# Editing a nanobody against a putative bacterial aldolase

The surface this nanobody covers is mostly helical, formed by one stretch near the target's N-terminus and another near its C-terminus. Hydrophobic side chains lie there among acidic and small polar ones. The target is a putative 4-hydroxy-4-methyl-2-oxoglutarate aldolase from bacteria, and the binder is a 117-residue VHH.

Target sequence: MTVTNTSGDTSGDVSRPLSPSELDALSITLRSALVSDILDGMGLREQCLAPGLVAERTDHTLVGYAYNTRAVVIDEMPADPYTGLLEALDGIGAGDVYLISSSSDAALWGELTSTAVRSQGARGAVCDGYLRDVRMVRELGFPAFSRGTSPRDCAGRVEISREPGSLAIGGVTVANGDLVVGDEDGVVVIPAHLIEDVVTAALEKSAAESEFRTAVRQGMKPSEAFERFGVL

Starting binder: QVQLQESGGGLVQAGGSLRLSCAASGSISSSSLMGWYRQAPGKQRELVAVIQADIIKYADSVKGRFTISRDNAKNTVYLQMDSLRPEDTAVYYCNAITAGVRLRSYWGQGTQVTVSS

Structure prediction before any mutation:
Amino acid sequence: MTVTNTSGDTSGDVSRPLSPSELDALSITLRSALVSDILDGMGLREQCLAPGLVAERTDHTLVGYAYNTRAVVIDEMPADPYTGLLEALDGIGAGDVYLISSSSDAALWGELTSTAVRSQGARGAVCDGYLRDVRMVRELGFPAFSRGTSPRDCAGRVEISREPGSLAIGGVTVANGDLVVGDEDGVVVIPAHLIEDVVTAALEKSAAESEFRTAVRQGMKPSEAFERFGVL
Amino acid sequence: QVQLQESGGGLVQAGGSLRLSCAASGSISSSSLMGWYRQAPGKQRELVAVIQADIIKYADSVKGRFTISRDNAKNTVYLQMDSLRPEDTAVYYCNAITAGVRLRSYWGQGTQVTVSS
């Protein structure tokens, strides 16, 4: 495994080859469609979360490491309704993307959670469920994907805690430290052990796309450009 | 093994211009992702501009004032900085992420830019 020459901001997870600064740079090149194509070519054809997750800010690609949480639907107010959530929020850090999935119509994410994790260097949130405080979250510029909005709080409806294991989200099984790539087209997940291979292939495919684009803009027929550069 | 060397920093009056260069000692793939970052005292390092193939992106704070460009024949990336402001004062770092045999990331030592009012 090739390790990038970066200042590590990790909690000892050896599957994090990219620093926060390198993730910033890669958010310009990586696109969910590009990554999905590469994963398809590797035989991983089920890495896209189910359609319908949209971000409140769509002008940047979200790229970061999965930070899984667990959501359990409940029907009574617990004595300490936020303890697990607060522990999960305390633990997220630089380079992380907060992941949560629930069938509840309670909001799983909002402004204060966004403010808290952003201050700790988290890069965004993917909520397979509902979001609230939408105007405030948008004004923060914090990327938060959701299936829609709900004003309902999670207290007494959903108990949230850190998930040290895998998370089923949008039909995809995600391990902590997998790389999450999200944009206007959707969310795709790169298994941690493939991050370097996929990023390498993405840089190469992006360069070939540039050559294709330049050639066809200059009048080359698409069939000739495809034969020459091997992309479409 | 690649080494990156930034140059062109210095002291300039607000409204002035500087051109930064980042020369690589070695071959860097034309598919590599190259960028400029900056770090002001007491702040986190932030992305300023990035170029990969025909894809160029700027931080919002520098759009319209800064221009990144790349000369593959010279293994050099440039940052033209126009209409400089005191808040542009920082150490500027060059970075390259290259997809050779392995994915590798390289950083330069940085060059100081100081914009006086």

Numbering is sequential along each chain and follows no antibody scheme. Every structure and outcome here comes from computation, not from an assay.

At the start, the binder's framework lies against target S21 and D24, while L33 in CDR1 bridges the two helical stretches. CDR2 reaches from target I28 and T29 across to S210 and R213. CDR3 meets target E22 and the helix from E196 to L203.

## Candidate 1: R102N

Here's what R102N does to this binder: it leaves predicted affinity about unchanged. Neither arginine nor asparagine at this CDR3 position holds a lasting contact with the target, so the positive charge appears to contribute little. The starting design stays.

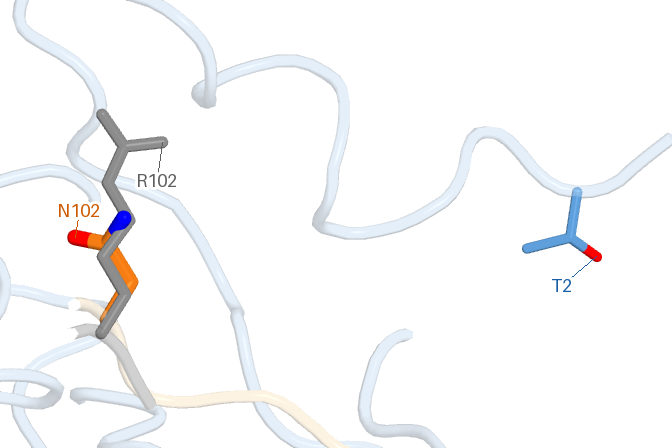
R102N near target T2, with the old side chain in gray, the new one in orange and the target in blue. Dashes in these pictures mark polar contacts in a single prediction; the discussion ignores those that don't recur across predictions.

## Candidate 2: A99P

A99P: a better binder, by prediction. Alanine at this CDR3 position rests on target T200 and L203. Proline keeps both contacts and also reaches target E204. Elsewhere, binder V50 gains target A25, and binder S105 stops packing against target E22.

Proline adds a compact nonpolar ring and restricts the backbone, so it may both fit the helix surface and steady the loop. A99P is carried forward.

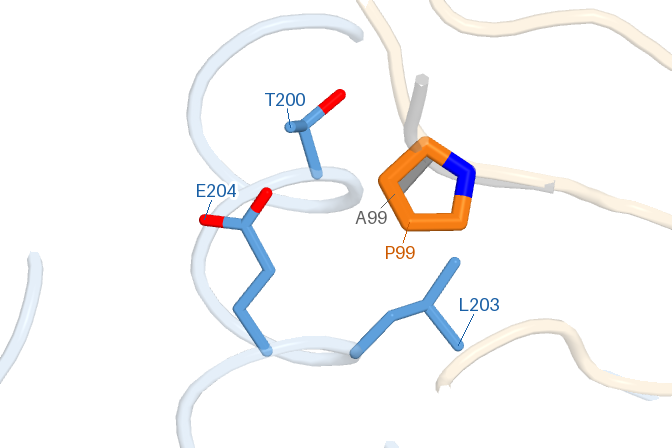
A99P beside target T200, L203 and E204.

## Candidate 3: L33V

Consider L33V. Relative to the best design so far, modelled affinity is neither raised nor lowered. Leucine in CDR1 touches target A25, L26, I28 and L203. The shorter valine keeps L203 and trades the others for target T29, while binder V50 loses target A25.

Both side chains still span the two helical stretches, which may be why the swap is tolerated. L33 stays.

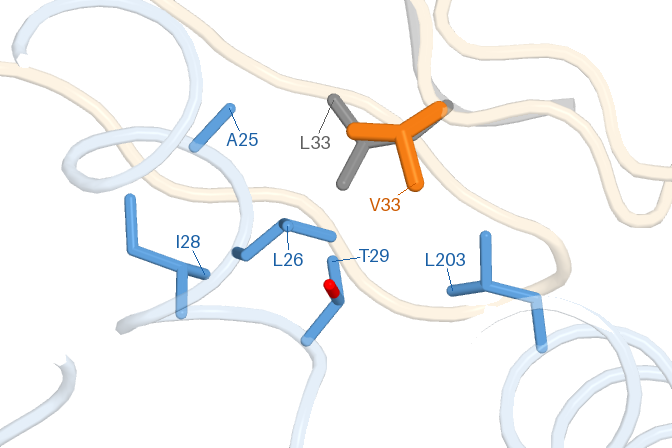
L33V among target A25, L26, I28, T29 and L203.

## Candidate 4: S30R

In the prediction, the S30R variant looks like neither a better nor a worse binder than the best design so far. This CDR1 position has no persistent target contact as serine or as arginine. Its binder neighbor S31 picks up target E204, with no evident benefit, and the edit is dropped.

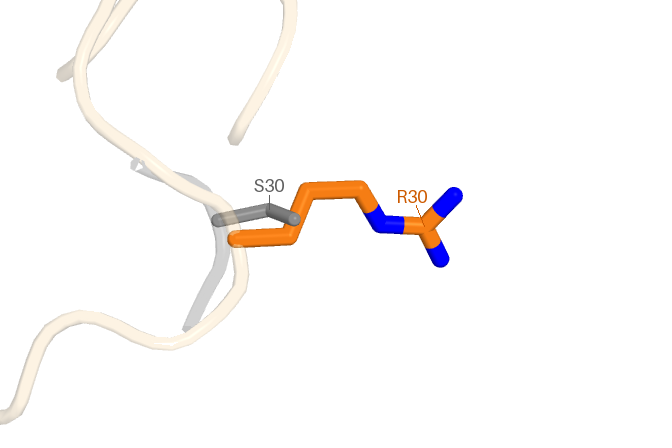
S30R, with no target residue near enough to draw.

## Candidate 5: L103N

Adding L103N to the binder is expected to make binding much weaker. Leucine in CDR3 lies against target E196 and V199. Asparagine still touches E196 and forms hydrogen bonds to its backbone and to target T200, but it loses V199. Binder S31 also gains target E204.

The likely cost is the hydrophobic contact with V199. An amide must give up bonds to water before bonding to the target, so the new hydrogen bonds may return little. L103 stays.

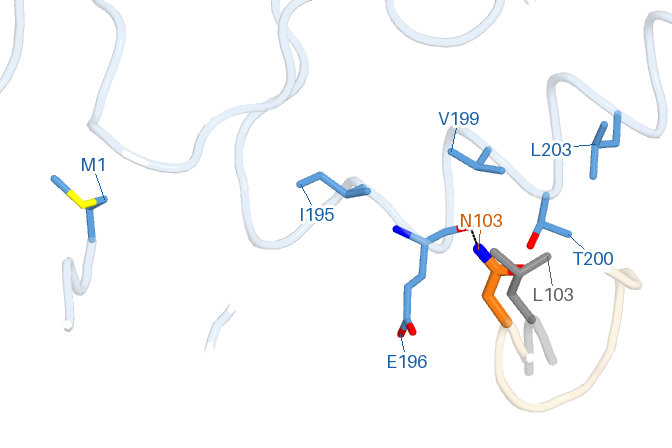
L103N with nearby target residues, including E196, V199 and T200.

## Candidate 6: P99L

By the model's reckoning, the P99L variant is a far weaker binder than the best design so far. Leucine keeps target L203 and E204 but loses T200. The disturbance spreads: binder L33 loses target L26 and L203, and framework L47 shifts from target D24 to I28, although binder S105 regains its packing against target E22.

This suggests that leucine is too bulky to sit as proline does, and that the binder shifts to make room. P99 stays.

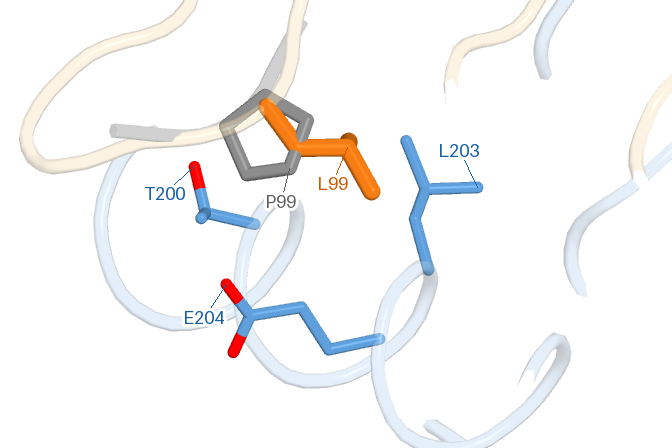
P99L beside target T200, L203 and E204.

## Candidate 7: M34V

Here's what M34V does to this binder: it raises predicted affinity. Neither methionine nor valine at this CDR1 position is in regular contact with the target, so the contacts do not explain the gain.

This side chain usually points into a nanobody's core, and a β-branched valine might help set the strand that carries binder L33, but that is conjecture. M34V is carried forward, making A99P+M34V the best design so far.

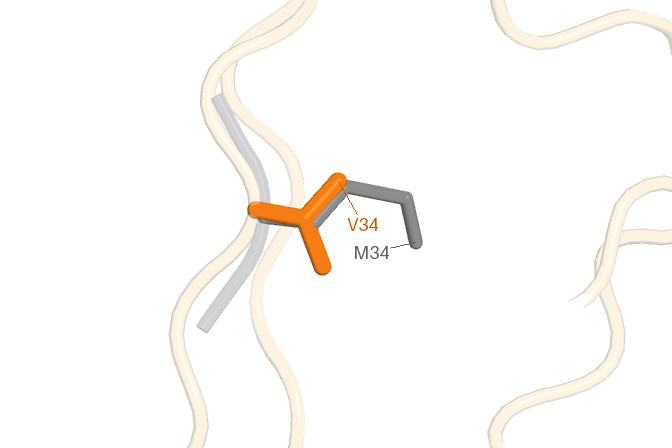
M34V, with no target residue within drawing range.

## Candidate 8: V50M

V50M: no real change in computed binding. Valine in CDR2 touches target A25 and I28. Methionine keeps only I28, while binder I97 gains target L26. One hydrophobic contact may simply offset the other, and the longer side chain brings no advantage. V50 stays.

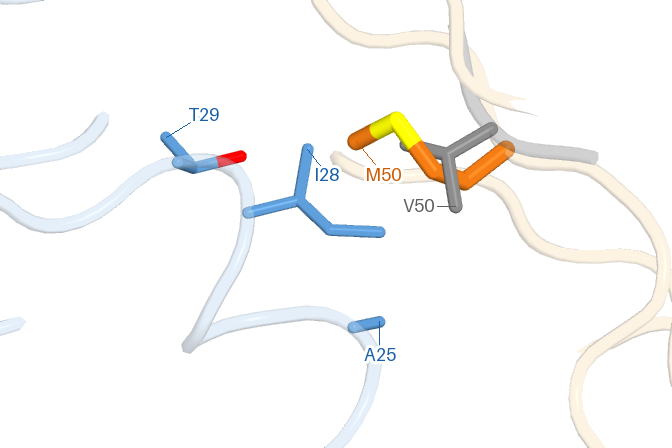
V50M near target A25, I28 and T29.

## Candidate 9: P99W

Consider P99W. Relative to the best design so far, predicted affinity is sharply lowered. Tryptophan touches the same target residues as proline, T200, L203 and E204, and adds a hydrogen bond to E204.

The contacts alone do not account for the drop. As with leucine, a plausible reading is that a large side chain fits poorly here and that the loop misses proline's constraint. P99 stays.

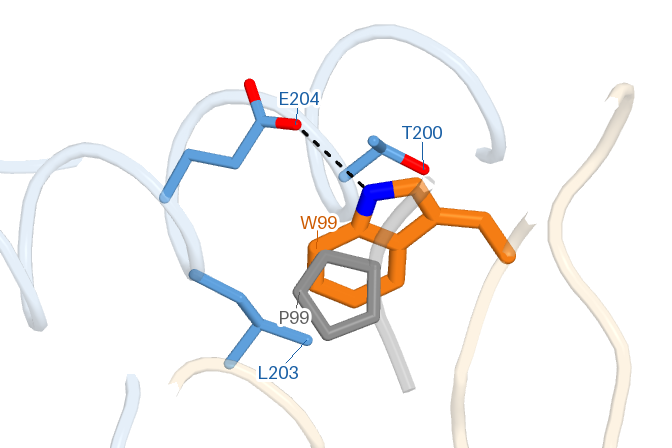
P99W beside target T200, L203 and E204.

## Candidate 10: R102Y

As modelled, the R102Y variant looks no better and no worse than the best design so far. Arginine now only grazes target T200, and tyrosine finds no stable partner. Together with R102N, this suggests that binder position 102 has little part in the interface. R102 stays.

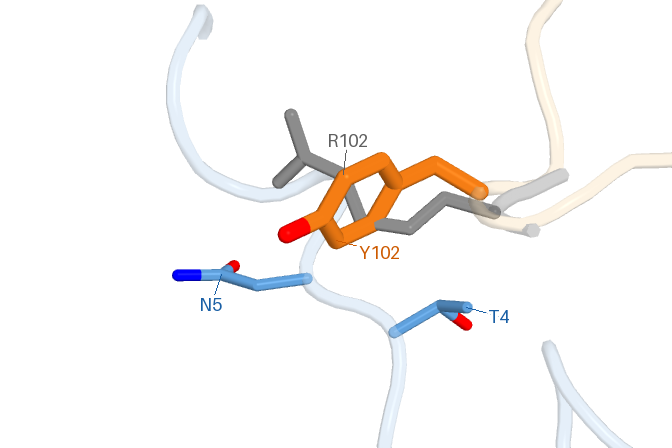
R102Y near target T4 and N5.

## Candidate 11: S105D

Adding S105D should make binding weaker, according to the prediction. Serine in CDR3 forms a hydrogen bond with target E22, whereas aspartate puts a negative charge beside that glutamate. Framework W107 loses its own hydrogen bond to E22, and binder P99 loses target L203.

Binder I97 gains target L26 and L203, and binder L103 gains target L18, but these do not compensate. Charge repulsion and the lost hydrogen bonds are the probable cause. S105 stays.

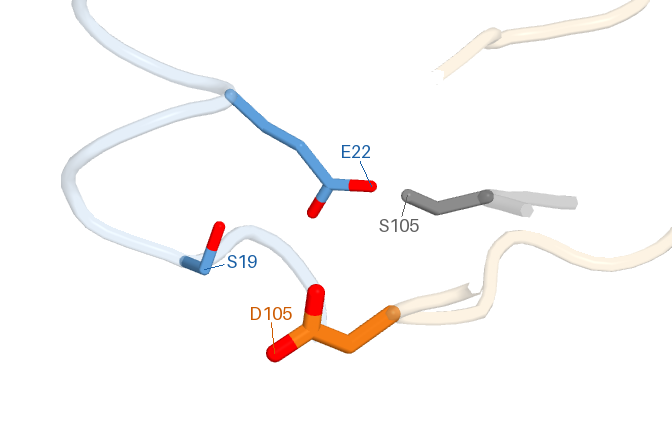
S105D near target S19 and E22, with the old binder laid onto the new pose.

## Candidate 12: P99H

By the model's reckoning, the P99H variant is a weaker binder than the best design so far. Histidine keeps the contacts with target T200, L203 and E204 and, like tryptophan, adds a hydrogen bond to E204.

The loss is smaller than with leucine or tryptophan, and the contacts do not fully explain that order. All three are larger than proline and lack its backbone ring, which fits a preference for a compact, constrained residue. P99 stays.

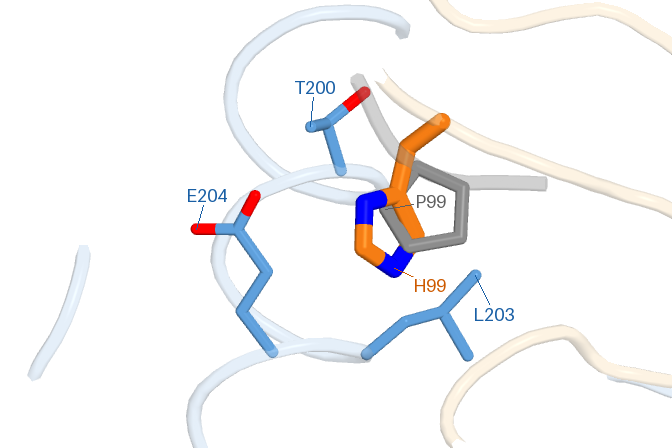
P99H beside target T200, L203 and E204.

## Candidate 13: L33V

Here's what L33V does with V34 now beside it in the binder: it again leaves predicted affinity about the same. Leucine's contacts with target A25 and L26 give way to one with T29, and target L203 is retained. Binder I97 gains target L26, while binder V50 loses target A25. Either aliphatic residue seems able to bridge the helices, and L33 stays.

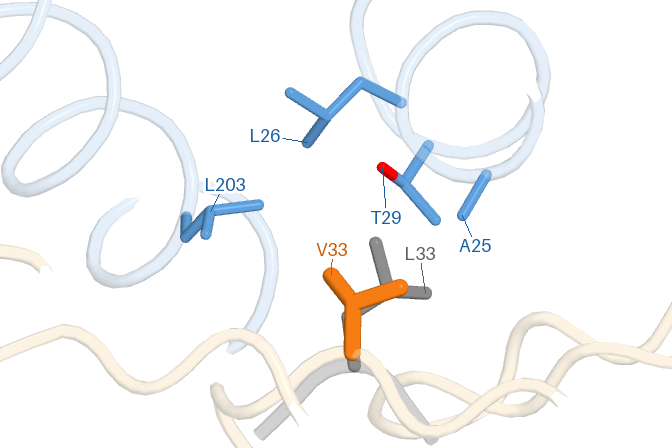
L33V among target A25, L26, T29 and L203.

## Candidate 14: N95Q

N95Q: a much worse binder, as computed. Asparagine at the base of CDR3 only brushes target E22, and glutamine makes similarly faint contact with target S21 and E22. Binder W107, however, loses its hydrogen bond to E22.

The extra methylene may disturb the arrangement around that glutamate, though such light contacts only partly explain so large a drop. N95 stays.

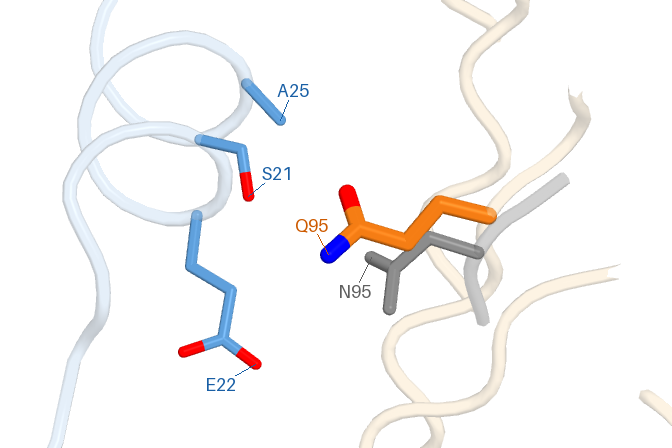
N95Q near target S21, E22 and A25.

## Candidate 15: I55Y

Consider I55Y. Relative to the best design so far, modelled affinity is essentially level. Isoleucine in CDR2 rests on target T29, and tyrosine extends that contact to target I28. Meanwhile, binder D54 loses its packing and side-chain hydrogen bond with target S210, and binder V50 loses target A25. The gain and losses may cancel. I55 stays.

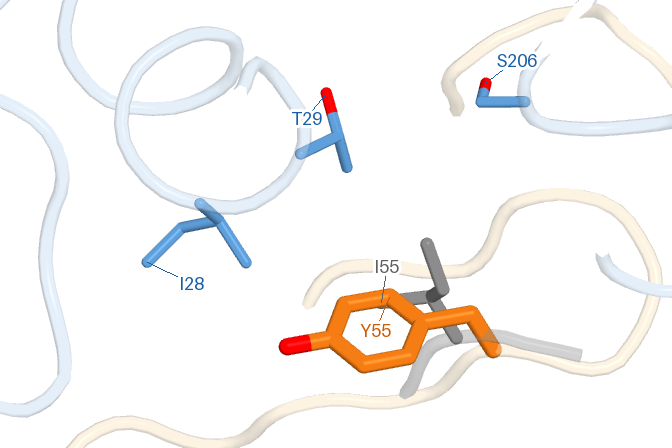
I55Y near target I28, T29 and S206.

## The final design: A99P+M34V

The best design overall carries A99P+M34V and is predicted to bind far better than the start.

Final binder: QVQLQESGGGLVQAGGSLRLSCAASGSISSSSLVGWYRQAPGKQRELVAVIQADIIKYADSVKGRFTISRDNAKNTVYLQMDSLRPEDTAVYYCNAITPGVRLRSYWGQGTQVTVSS

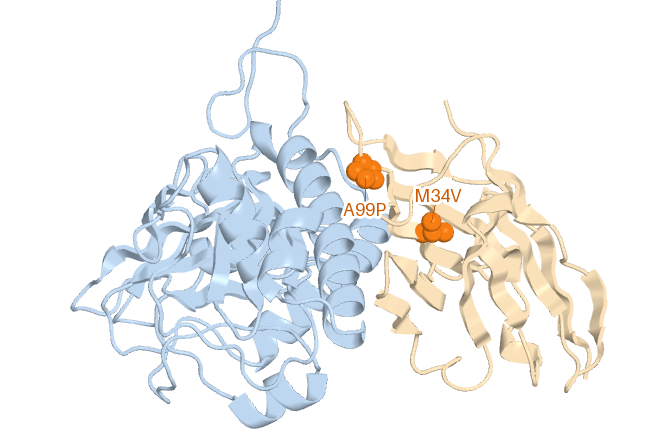
The final complex, with the target in pale blue, the binder in pale orange and the A99P and M34V side chains as orange spheres.

## What this target wants from a binder

Along the target's C-terminal helix, the predictions favor nonpolar side chains of suitable size. Proline does best of the residues tried at binder position 99, against target T200, L203 and E204. Leucine is strongly preferred to asparagine at binder position 103, against target E196 and V199. Binder Q52 and D54 supply polar contacts to target S206, S210 and R213, though no edit tests them.

Around target E22, the predictions favor neutral hydrogen-bond donors, binder S105 and W107, with the short N95 nearby. The target patch from A25 to T29 is more forgiving, accepting leucine or valine at binder position 33, valine or methionine at 50, and isoleucine or tyrosine at 55. Away from the main contacts, valine is favored over methionine at binder position 34, while the edits at 30 and 102 make little difference.

The changes to avoid, by prediction, are larger residues at binder position 99, a polar replacement at 103, a longer amide at 95 and a negative charge beside target E22. At 99 and 103, an added hydrogen bond does not make up for losing the favored side chain.